# Swapping side chains on a minibinder against an exonuclease helix

A methionine sits in the middle of this site, on a target helix where valines and an isoleucine lie among charged and polar side chains. The target is an RNase II-type exonuclease C-terminal S1 domain-containing protein from Acidobacteriota, and the 68-residue minibinder meets it with two helices. All structures and outcomes here are computed predictions, and none comes from an assay.

Target sequence: MVQRLVKAVIGNAESPYTAAELDAIASQANLQERASRKVERKMRKIVAATVMQRHVGETFQGIVTGDTSAGVYARILRPPVDGRIVRGEQRLDVGDKVTLRLLSANPNNGFIDFAVGK

Starting binder: DWEEILEKAIEAFLAGLPASLRRVMERAKEGEDDEETLRKMEETEEEFIEDFRATVRALVERMEREED

The predicted pose of the binder on its target:
Amino acid sequence: MVQRLVKAVIGNAESPYTAAELDAIASQANLQERASRKVERKMRKIVAATVMQRHVGETFQGIVTGDTSAGVYARILRPPVDGRIVRGEQRLDVGDKVTLRLLSANPNNGFIDFAVGK
Amino acid sequence: DWEEILEKAIEAFLAGLPASLRRVMERAKEGEDDEETLRKMEETEEEFIEDFRATVRALVERMEREED
Repeated sequence: MVQRLVKAVIGNAESPYTAAELDAIASQANLQERASRKVERKMRKIVAATVMQRHVGETFQGIVTGDTSAGVYARILRPPVDGRIVRGEQRLDVGDKVTLRLLSANPNNGFIDFAVGK
Repeated sequence: DWEEILEKAIEAFLAGLPASLRRVMERAKEGEDDEETLRKMEETEEEFIEDFRATVRALVERMEREED
């Protein structure tokens, strides 16, 4: 069905489309799968932030999972939640075990912020 | 327990998304351009996310009442 739609849109044009381009256009099922994964990631962030809101100020054991230009990230063990370390993140390396205090959790954007230490 | 409840809620909402997106893509064969179709898909995704956010808030509030 999706392939017929694509052909109808471009059927009046002589075009040197490659087989790879036609395969990409015909792969609407792949687009649907990517959309589902994107939505799932957003849903997981919303859930995590909503659950964690009542735990602001508490401390957790975590592991540093990323160090990017956007920031330093960690995962706590229970509940398994990802967040950003926004205070005390200097000299942390991926894989470091850290004690983290939950500073904030926002269900509207899914942001969860930690500080190193109690 | 929280982890199981959260996974079930995510799973339930995601189960309905493919059918909704399929309906949007099938209507595109009625002469809609690709940009309009993509915009409608994004709108459908955002509607699912908003409904999900409201559902999660209600679930967490209920579970907090039962613990207190």

Each step makes its swaps on the reference, the best binder so far, and is compared with it.

## Step 1: Leu21Ala

With Leu21Ala in place, predicted binding is far weaker than for the reference. Binder Leu21, on helix 1, only brushes target Gln32 and Ala35, yet alanine leaves no reliable docking. Such light contacts don't explain the loss.

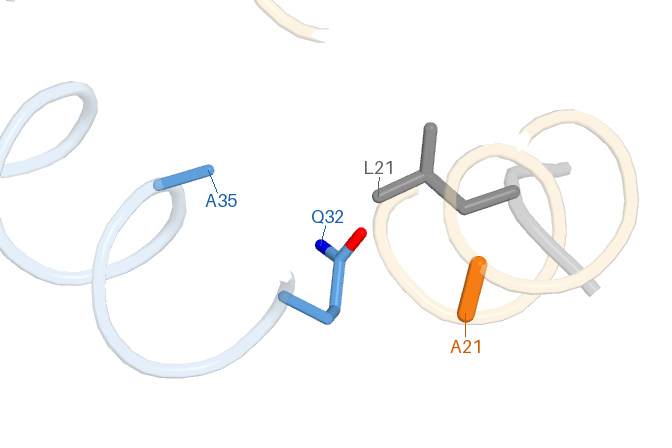
Leu21Ala beside target Gln32 and Ala35, with the old side chain gray, the new one orange and target residues blue. These views use one predicted model apiece and draw its polar contacts as dashes; the discussion ignores those that don't recur across predictions.

## Step 2: Arg22Glu + Lys29Pro

This pair yields a binder expected to grip about as firmly as the reference, so it is not adopted. On helix 1, position 22 grazes target Gln32 with either charge, and position 29 makes no lasting contact before or after.

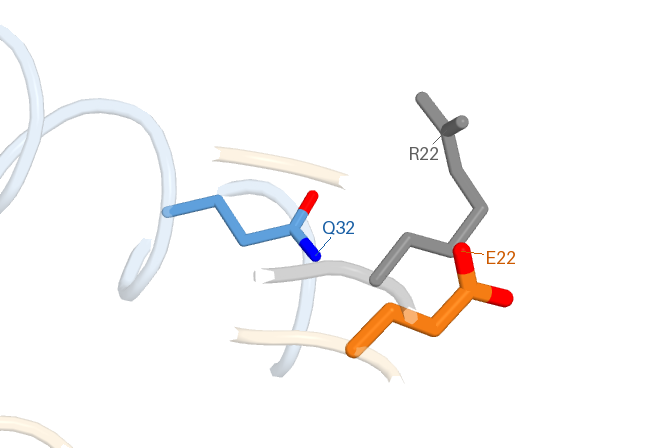
Arg22Glu beside target Gln32.

## Step 3: Leu17Tyr + Phe52Trp

These swaps are predicted to be very detrimental to binding. In the reference, binder Leu17 rests on target Val39, while helix 2's Phe52 covers target Met43, Ile46 and Val47. The variant finds no convincing pose. Added bulk may be responsible, but this step cannot say where.

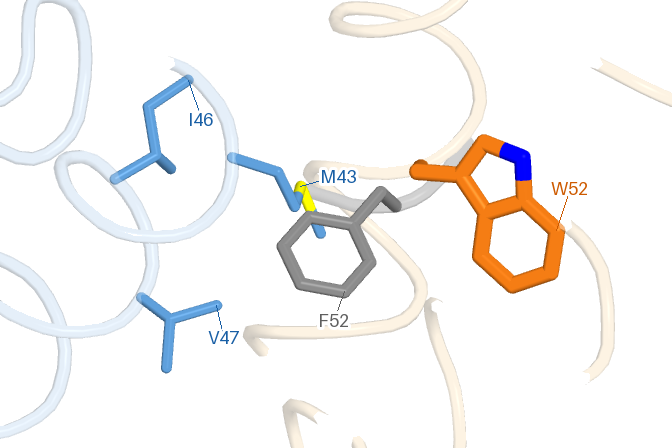
Phe52Trp with target Met43, Ile46 and Val47.

## Step 4: Arg53Ala

With Arg53Ala, modelled binding is weaker, and the starting binder remains the reference. The arginine reaches from helix 2 to hydrogen-bond with the target's loop backbone at Pro107 and Asn108. Alanine keeps the contact with target Ile46 but loses those bonds, which probably explains the drop.

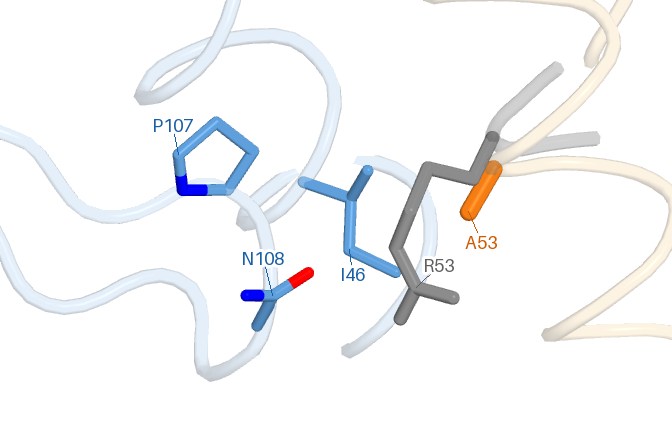
Arg53Ala with target Ile46, Pro107 and Asn108.

## Step 5: Leu17Tyr + Ile49Leu

The pair yields a binder predicted to grip more firmly, and it becomes the reference. Tyrosine extends position 17's contact from target Val39 to Ala35 and Ser36 as well. On helix 2, Leu49 stays against target Lys42 and trades Val39 for Ile46, while binder Glu45 gains a salt bridge to that lysine.

Neither swap earns sole credit here. Since tyrosine can fit, though, tryptophan becomes the likelier culprit in step 3.

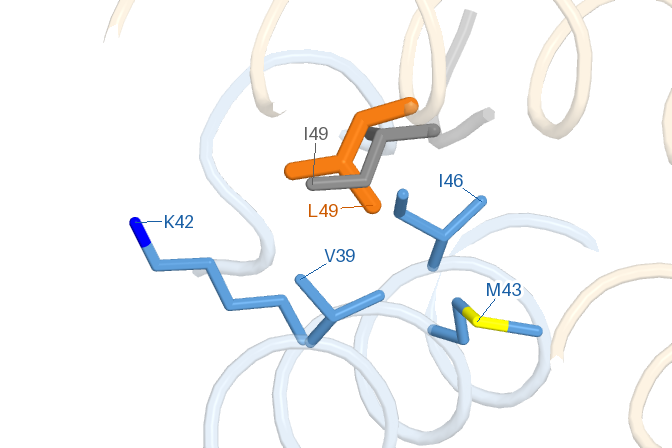
Ile49Leu with target Val39, Lys42, Met43 and Ile46.

## Step 6: Glu45Lys + Val56Glu

These helix 2 swaps are expected to harm binding severely. Binder Glu45 pairs with target Lys38 and Lys42, and binder Val56 sits against target Val47 and Thr50. The variant docks differently, its new lysine pairing with target Glu40 close to the like-charged Arg44, and its new glutamate meeting target Gln32. Charge repulsion and burying an acid could each disfavor the original pose.

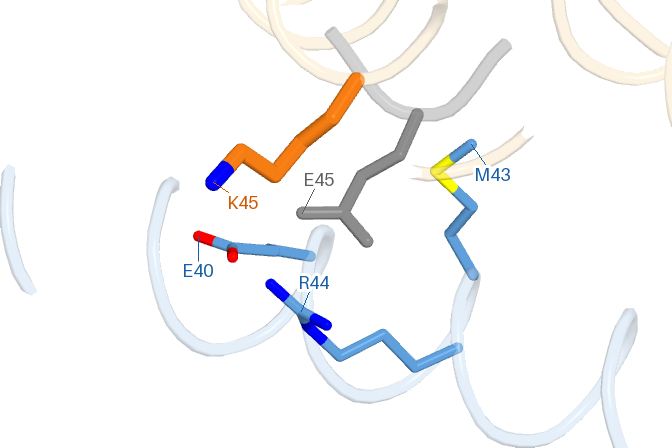
Glu45Lys with target Glu40, Met43 and Arg44, the old binder laid onto the new pose.

## Step 7: Arg22Tyr + Val56Ala

With both in place, computed binding is weaker than for the reference. Position 22 still just skims target Gln28 and Gln32. Alanine gives up valine's packing against target Val47 and Thr50 and scarcely reaches Ile46 and Thr50, making it the more plausible cause.

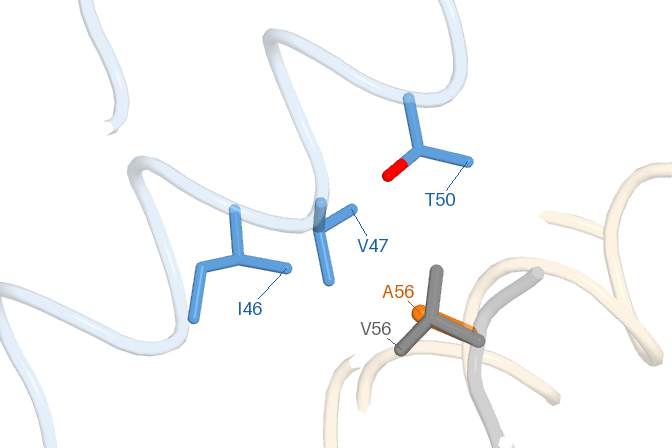
Val56Ala with target Ile46, Val47 and Thr50.

## Step 8: Arg53Glu

Arg53Glu gives a looser predicted grip than the reference. Glutamate lies against target Ile46 and Pro107, but its carboxylate cannot replace the hydrogen bond that arginine donates to the backbone of target Asn108.

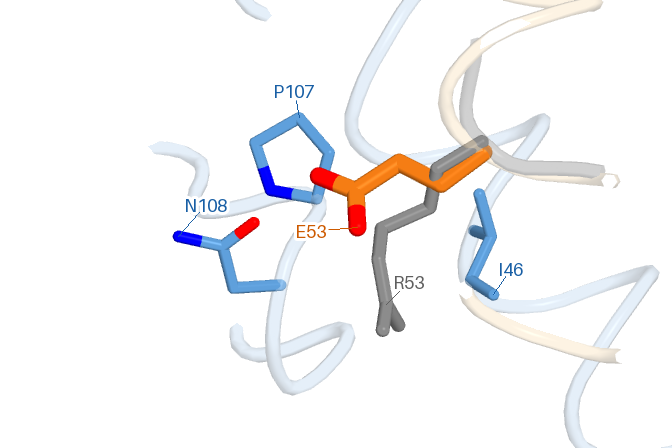
Arg53Glu with target Ile46, Pro107 and Asn108.

## Step 9: Tyr17Ile

Tyr17Ile is predicted to be detrimental to binding. The ring spans target Ala35, Ser36 and Val39, whereas isoleucine reaches only Val39. Binder Leu49 is still present, so tyrosine appears to contribute in its own right, perhaps through its reach.

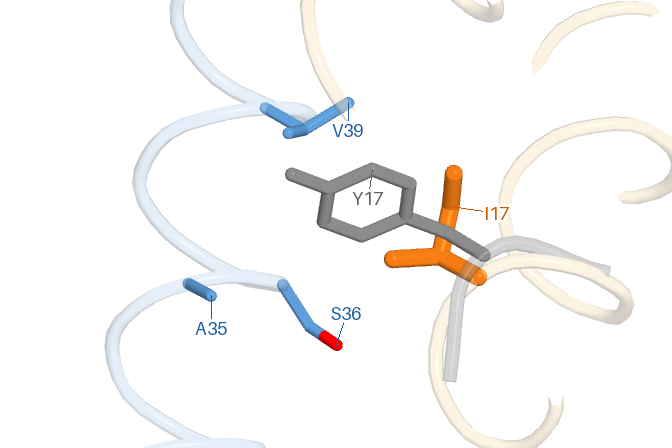
Tyr17Ile with target Ala35, Ser36 and Val39.

## Step 10: Arg22Gln

With Arg22Gln, modelled binding is about the same, and the reference stands. Arginine's glancing contacts with target Gln28 and Gln32 disappear, suggesting they are worth little.

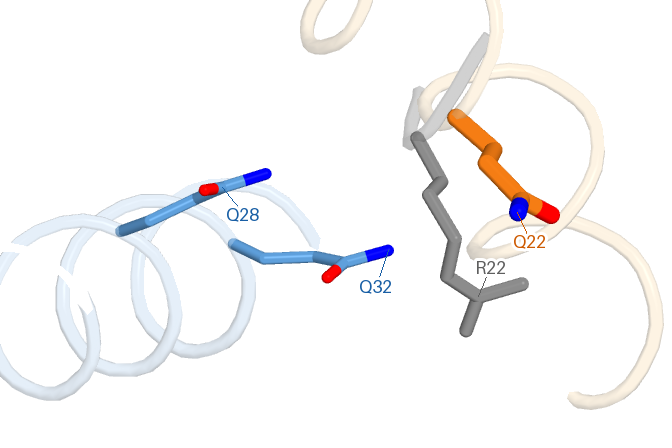
Arg22Gln with target Gln28 and Gln32.

## Step 11: Arg53Val

Arg53Val yields a binder expected to hold less firmly than the reference. Valine nestles against target Ile46 and Pro107, but nonpolar contact apparently cannot make up for the lost hydrogen bond to the loop.

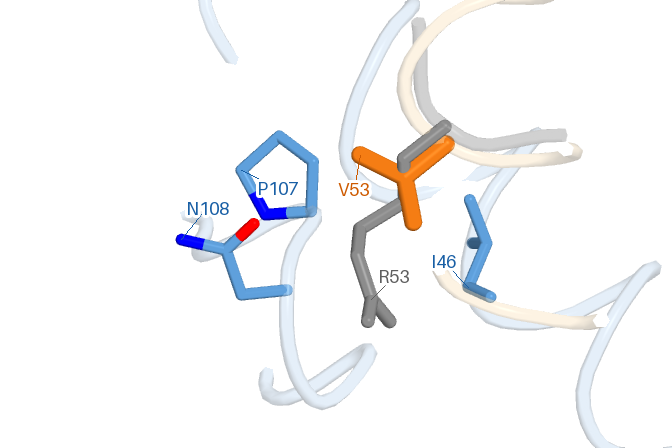
Arg53Val with target Ile46, Pro107 and Asn108.

## Step 12: Phe52Val + Val56Ser

This combination is predicted to damage binding badly. Together, the original side chains cover target Met43, Ile46, Val47 and Thr50. With one shrunk and the other made polar, no dependable pose emerges, probably because too little hydrophobic surface remains to match that patch.

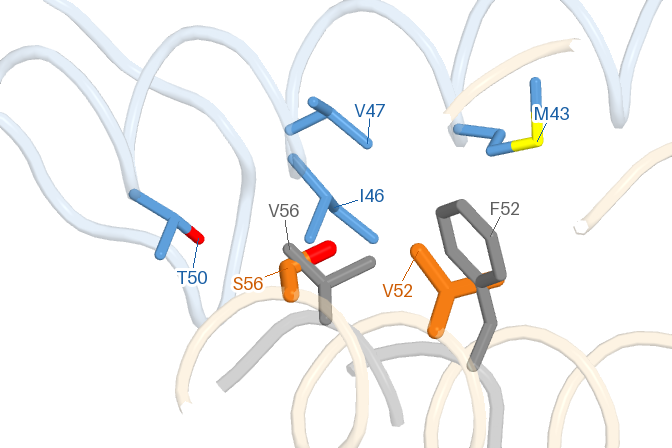
Phe52Val + Val56Ser with target Met43, Ile46, Val47 and Thr50.

## Step 13: Pro18Arg

With Pro18Arg in place, predicted binding is stronger, and the swap joins Tyr17 and Leu49 in the reference. The helix 1 proline hardly meets target Gln32 and Ser36, while arginine hydrogen-bonds to Ser36. Binder Phe13 and Leu49 also gain contact with target Met43, and binder Met25 gains a backbone hydrogen bond to target Gln28. Some other packing is lost, so the benefit may reflect resettling as well as arginine's own bond.

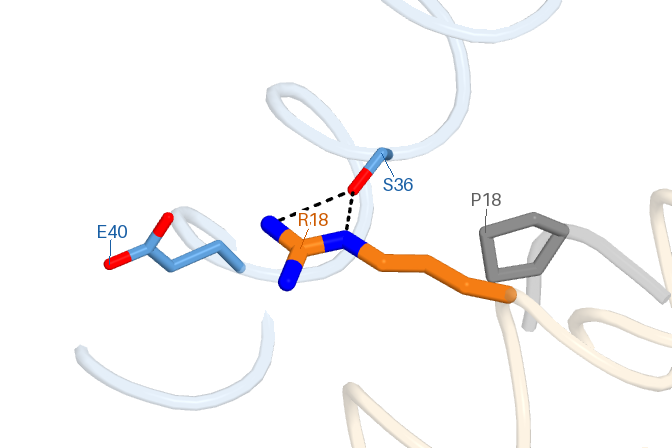
Pro18Arg with target Ser36 and Glu40.

## Step 14: Arg53His

Arg53His is expected to hurt binding relative to the new reference. Histidine contacts target Ile46 and Pro107 without bonding to the loop backbone. It can donate hydrogen bonds, but is presumably too short to do so here.

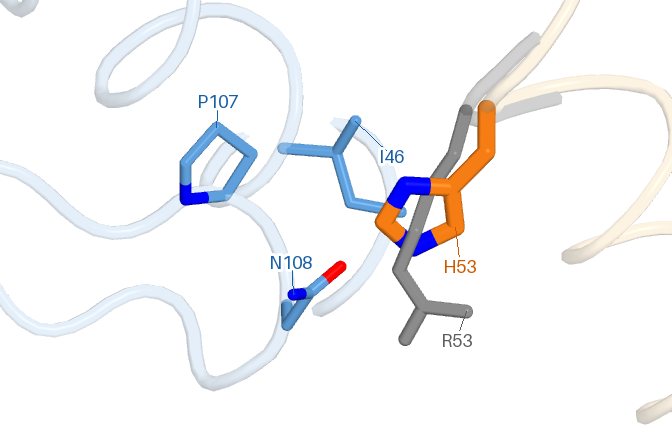
Arg53His with target Ile46, Pro107 and Asn108.

## Step 15: Glu7Asp + Leu21Ile

These helix 1 swaps leave the computed grip about as firm and are not carried forward. The shorter acid preserves the salt bridge to target Arg44. Isoleucine loses leucine's contact with target Gln32, hinting that position 21 needs bulk more than that particular contact, given step 1.

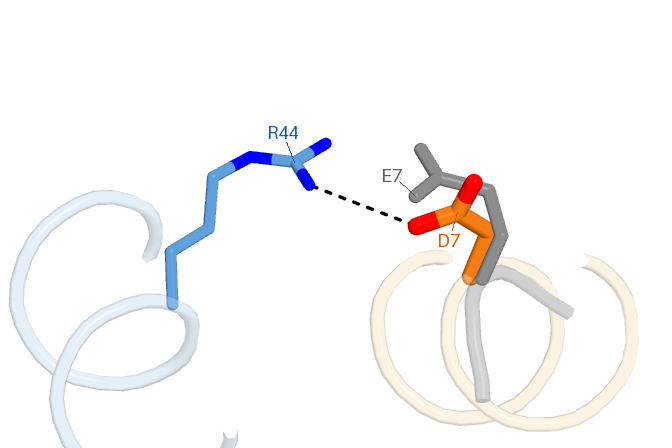
Glu7Asp beside target Arg44.

## Step 16: Phe13Ile

With Phe13Ile on helix 1, predicted binding is weaker than for the reference. Both side chains touch target Met43, but binder Ile10, Met25 and Leu49 lose interactions with target Val47, Gln28 and Met43, respectively. The ring may help seat the wider interface.

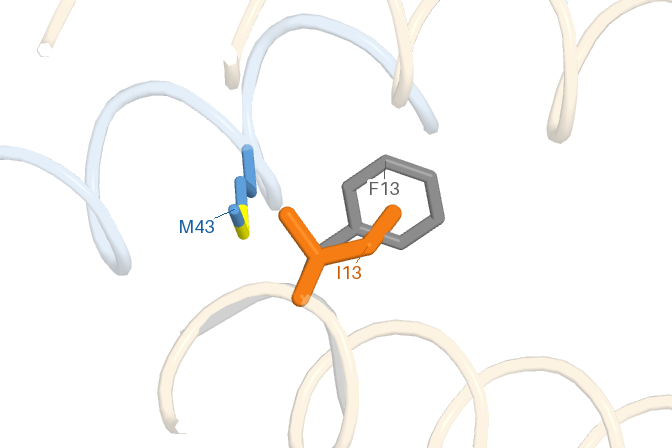
Phe13Ile beside target Met43, the old binder laid onto the new pose.

## Step 17: Met25Glu + Arg53Pro

The pair yields a binder modelled to grip far less firmly than the reference. Helix 1's Met25 lies across target Gln28, Leu31 and Gln32; glutamate keeps Gln28 and hydrogen-bonds to Gln32 but loses Leu31. Proline forfeits arginine's bonds to the loop and may distort helix 2. Their shares of the loss cannot be separated.

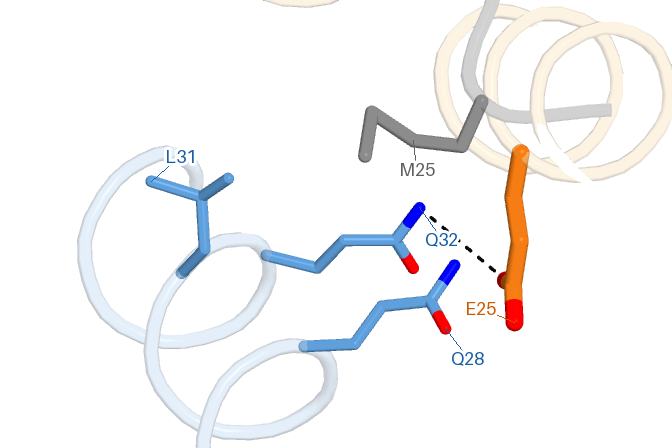
Met25Glu with target Gln28, Leu31 and Gln32.

## Step 18: Val56Ile

Val56Ile is predicted to be neutral for binding, so valine stays. Both residues rest on target Val47 and Thr50, and the extra carbon seems to fit without adding anything.

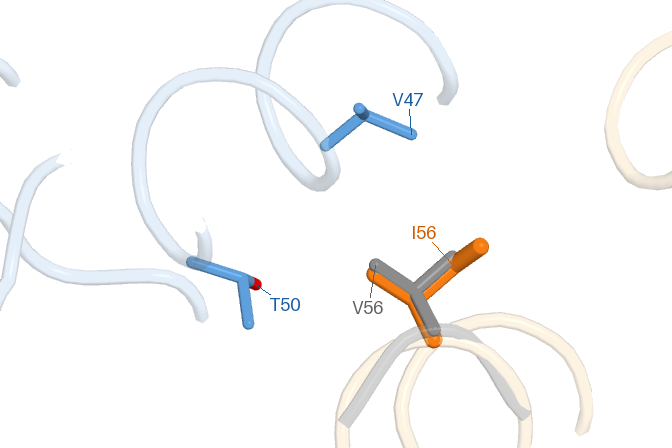
Val56Ile with target Val47 and Thr50.

## Step 19: Arg22Thr

With Arg22Thr, expected binding is about the same, leaving the reference unchanged. Threonine turns a faint contact with target Gln32 into a hydrogen bond, which may gain little if it must compete with water.

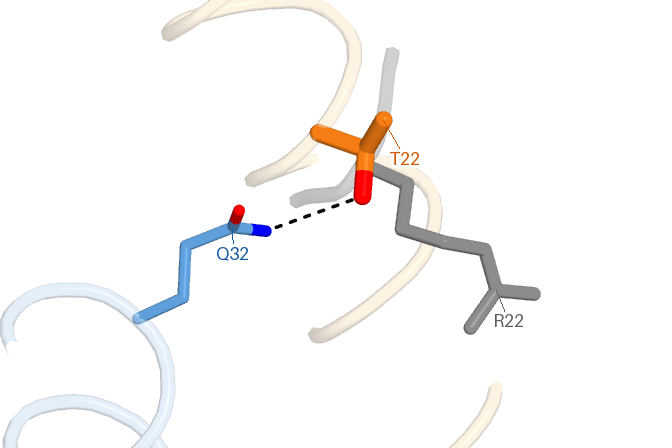
Arg22Thr beside target Gln32.

## The resulting binder

The best design carries Leu17Tyr + Pro18Arg + Ile49Leu and is predicted to bind far better than the start, with a confidently modelled interface.

Final binder: DWEEILEKAIEAFLAGYRASLRRVMERAKEGEDDEETLRKMEETEEEFLEDFRATVRALVERMEREED

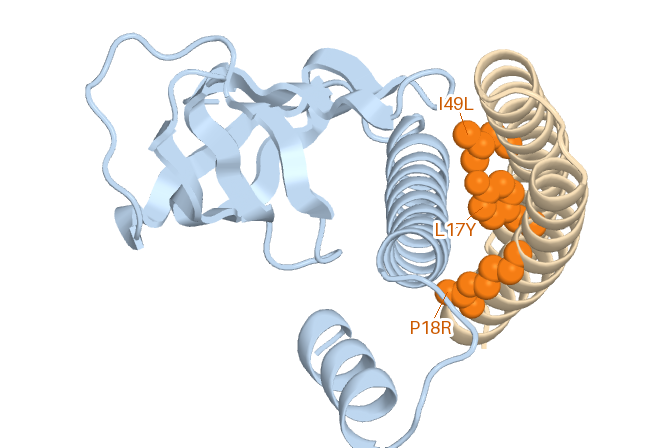
The final complex, with the target pale blue, the binder pale orange and side chains that differ from the start as orange spheres.

## What this target wants

The predictions favor a hydrophobic center over target Met43, Ile46, Val47 and Thr50, supplied by phenylalanines at binder positions 13 and 52 and valine or isoleucine at 56. Further along the site, they favor the binder's Tyr17 against target Val39 and a bulky aliphatic residue at 21. Binder Leu49 and Met25 fit this surface too, though neither is tested alone.

Around that center, the models prefer arginine at binder position 53, bonding to the target's loop backbone, and at 18, bonding to target Ser36. The best design also keeps acids at 7 and 45, facing target Arg44 and the Lys38 and Lys42 pair. Binder position 22 tolerates varied side chains without a predicted gain.

The predictions argue against replacing the binder's Arg53, cutting position 21 down to alanine, or trading the rings at 13 and 17 for isoleucine. On the less direct evidence of paired swaps, they also discourage resizing position 52, putting a small or polar residue at 56, and reversing the charge at 45.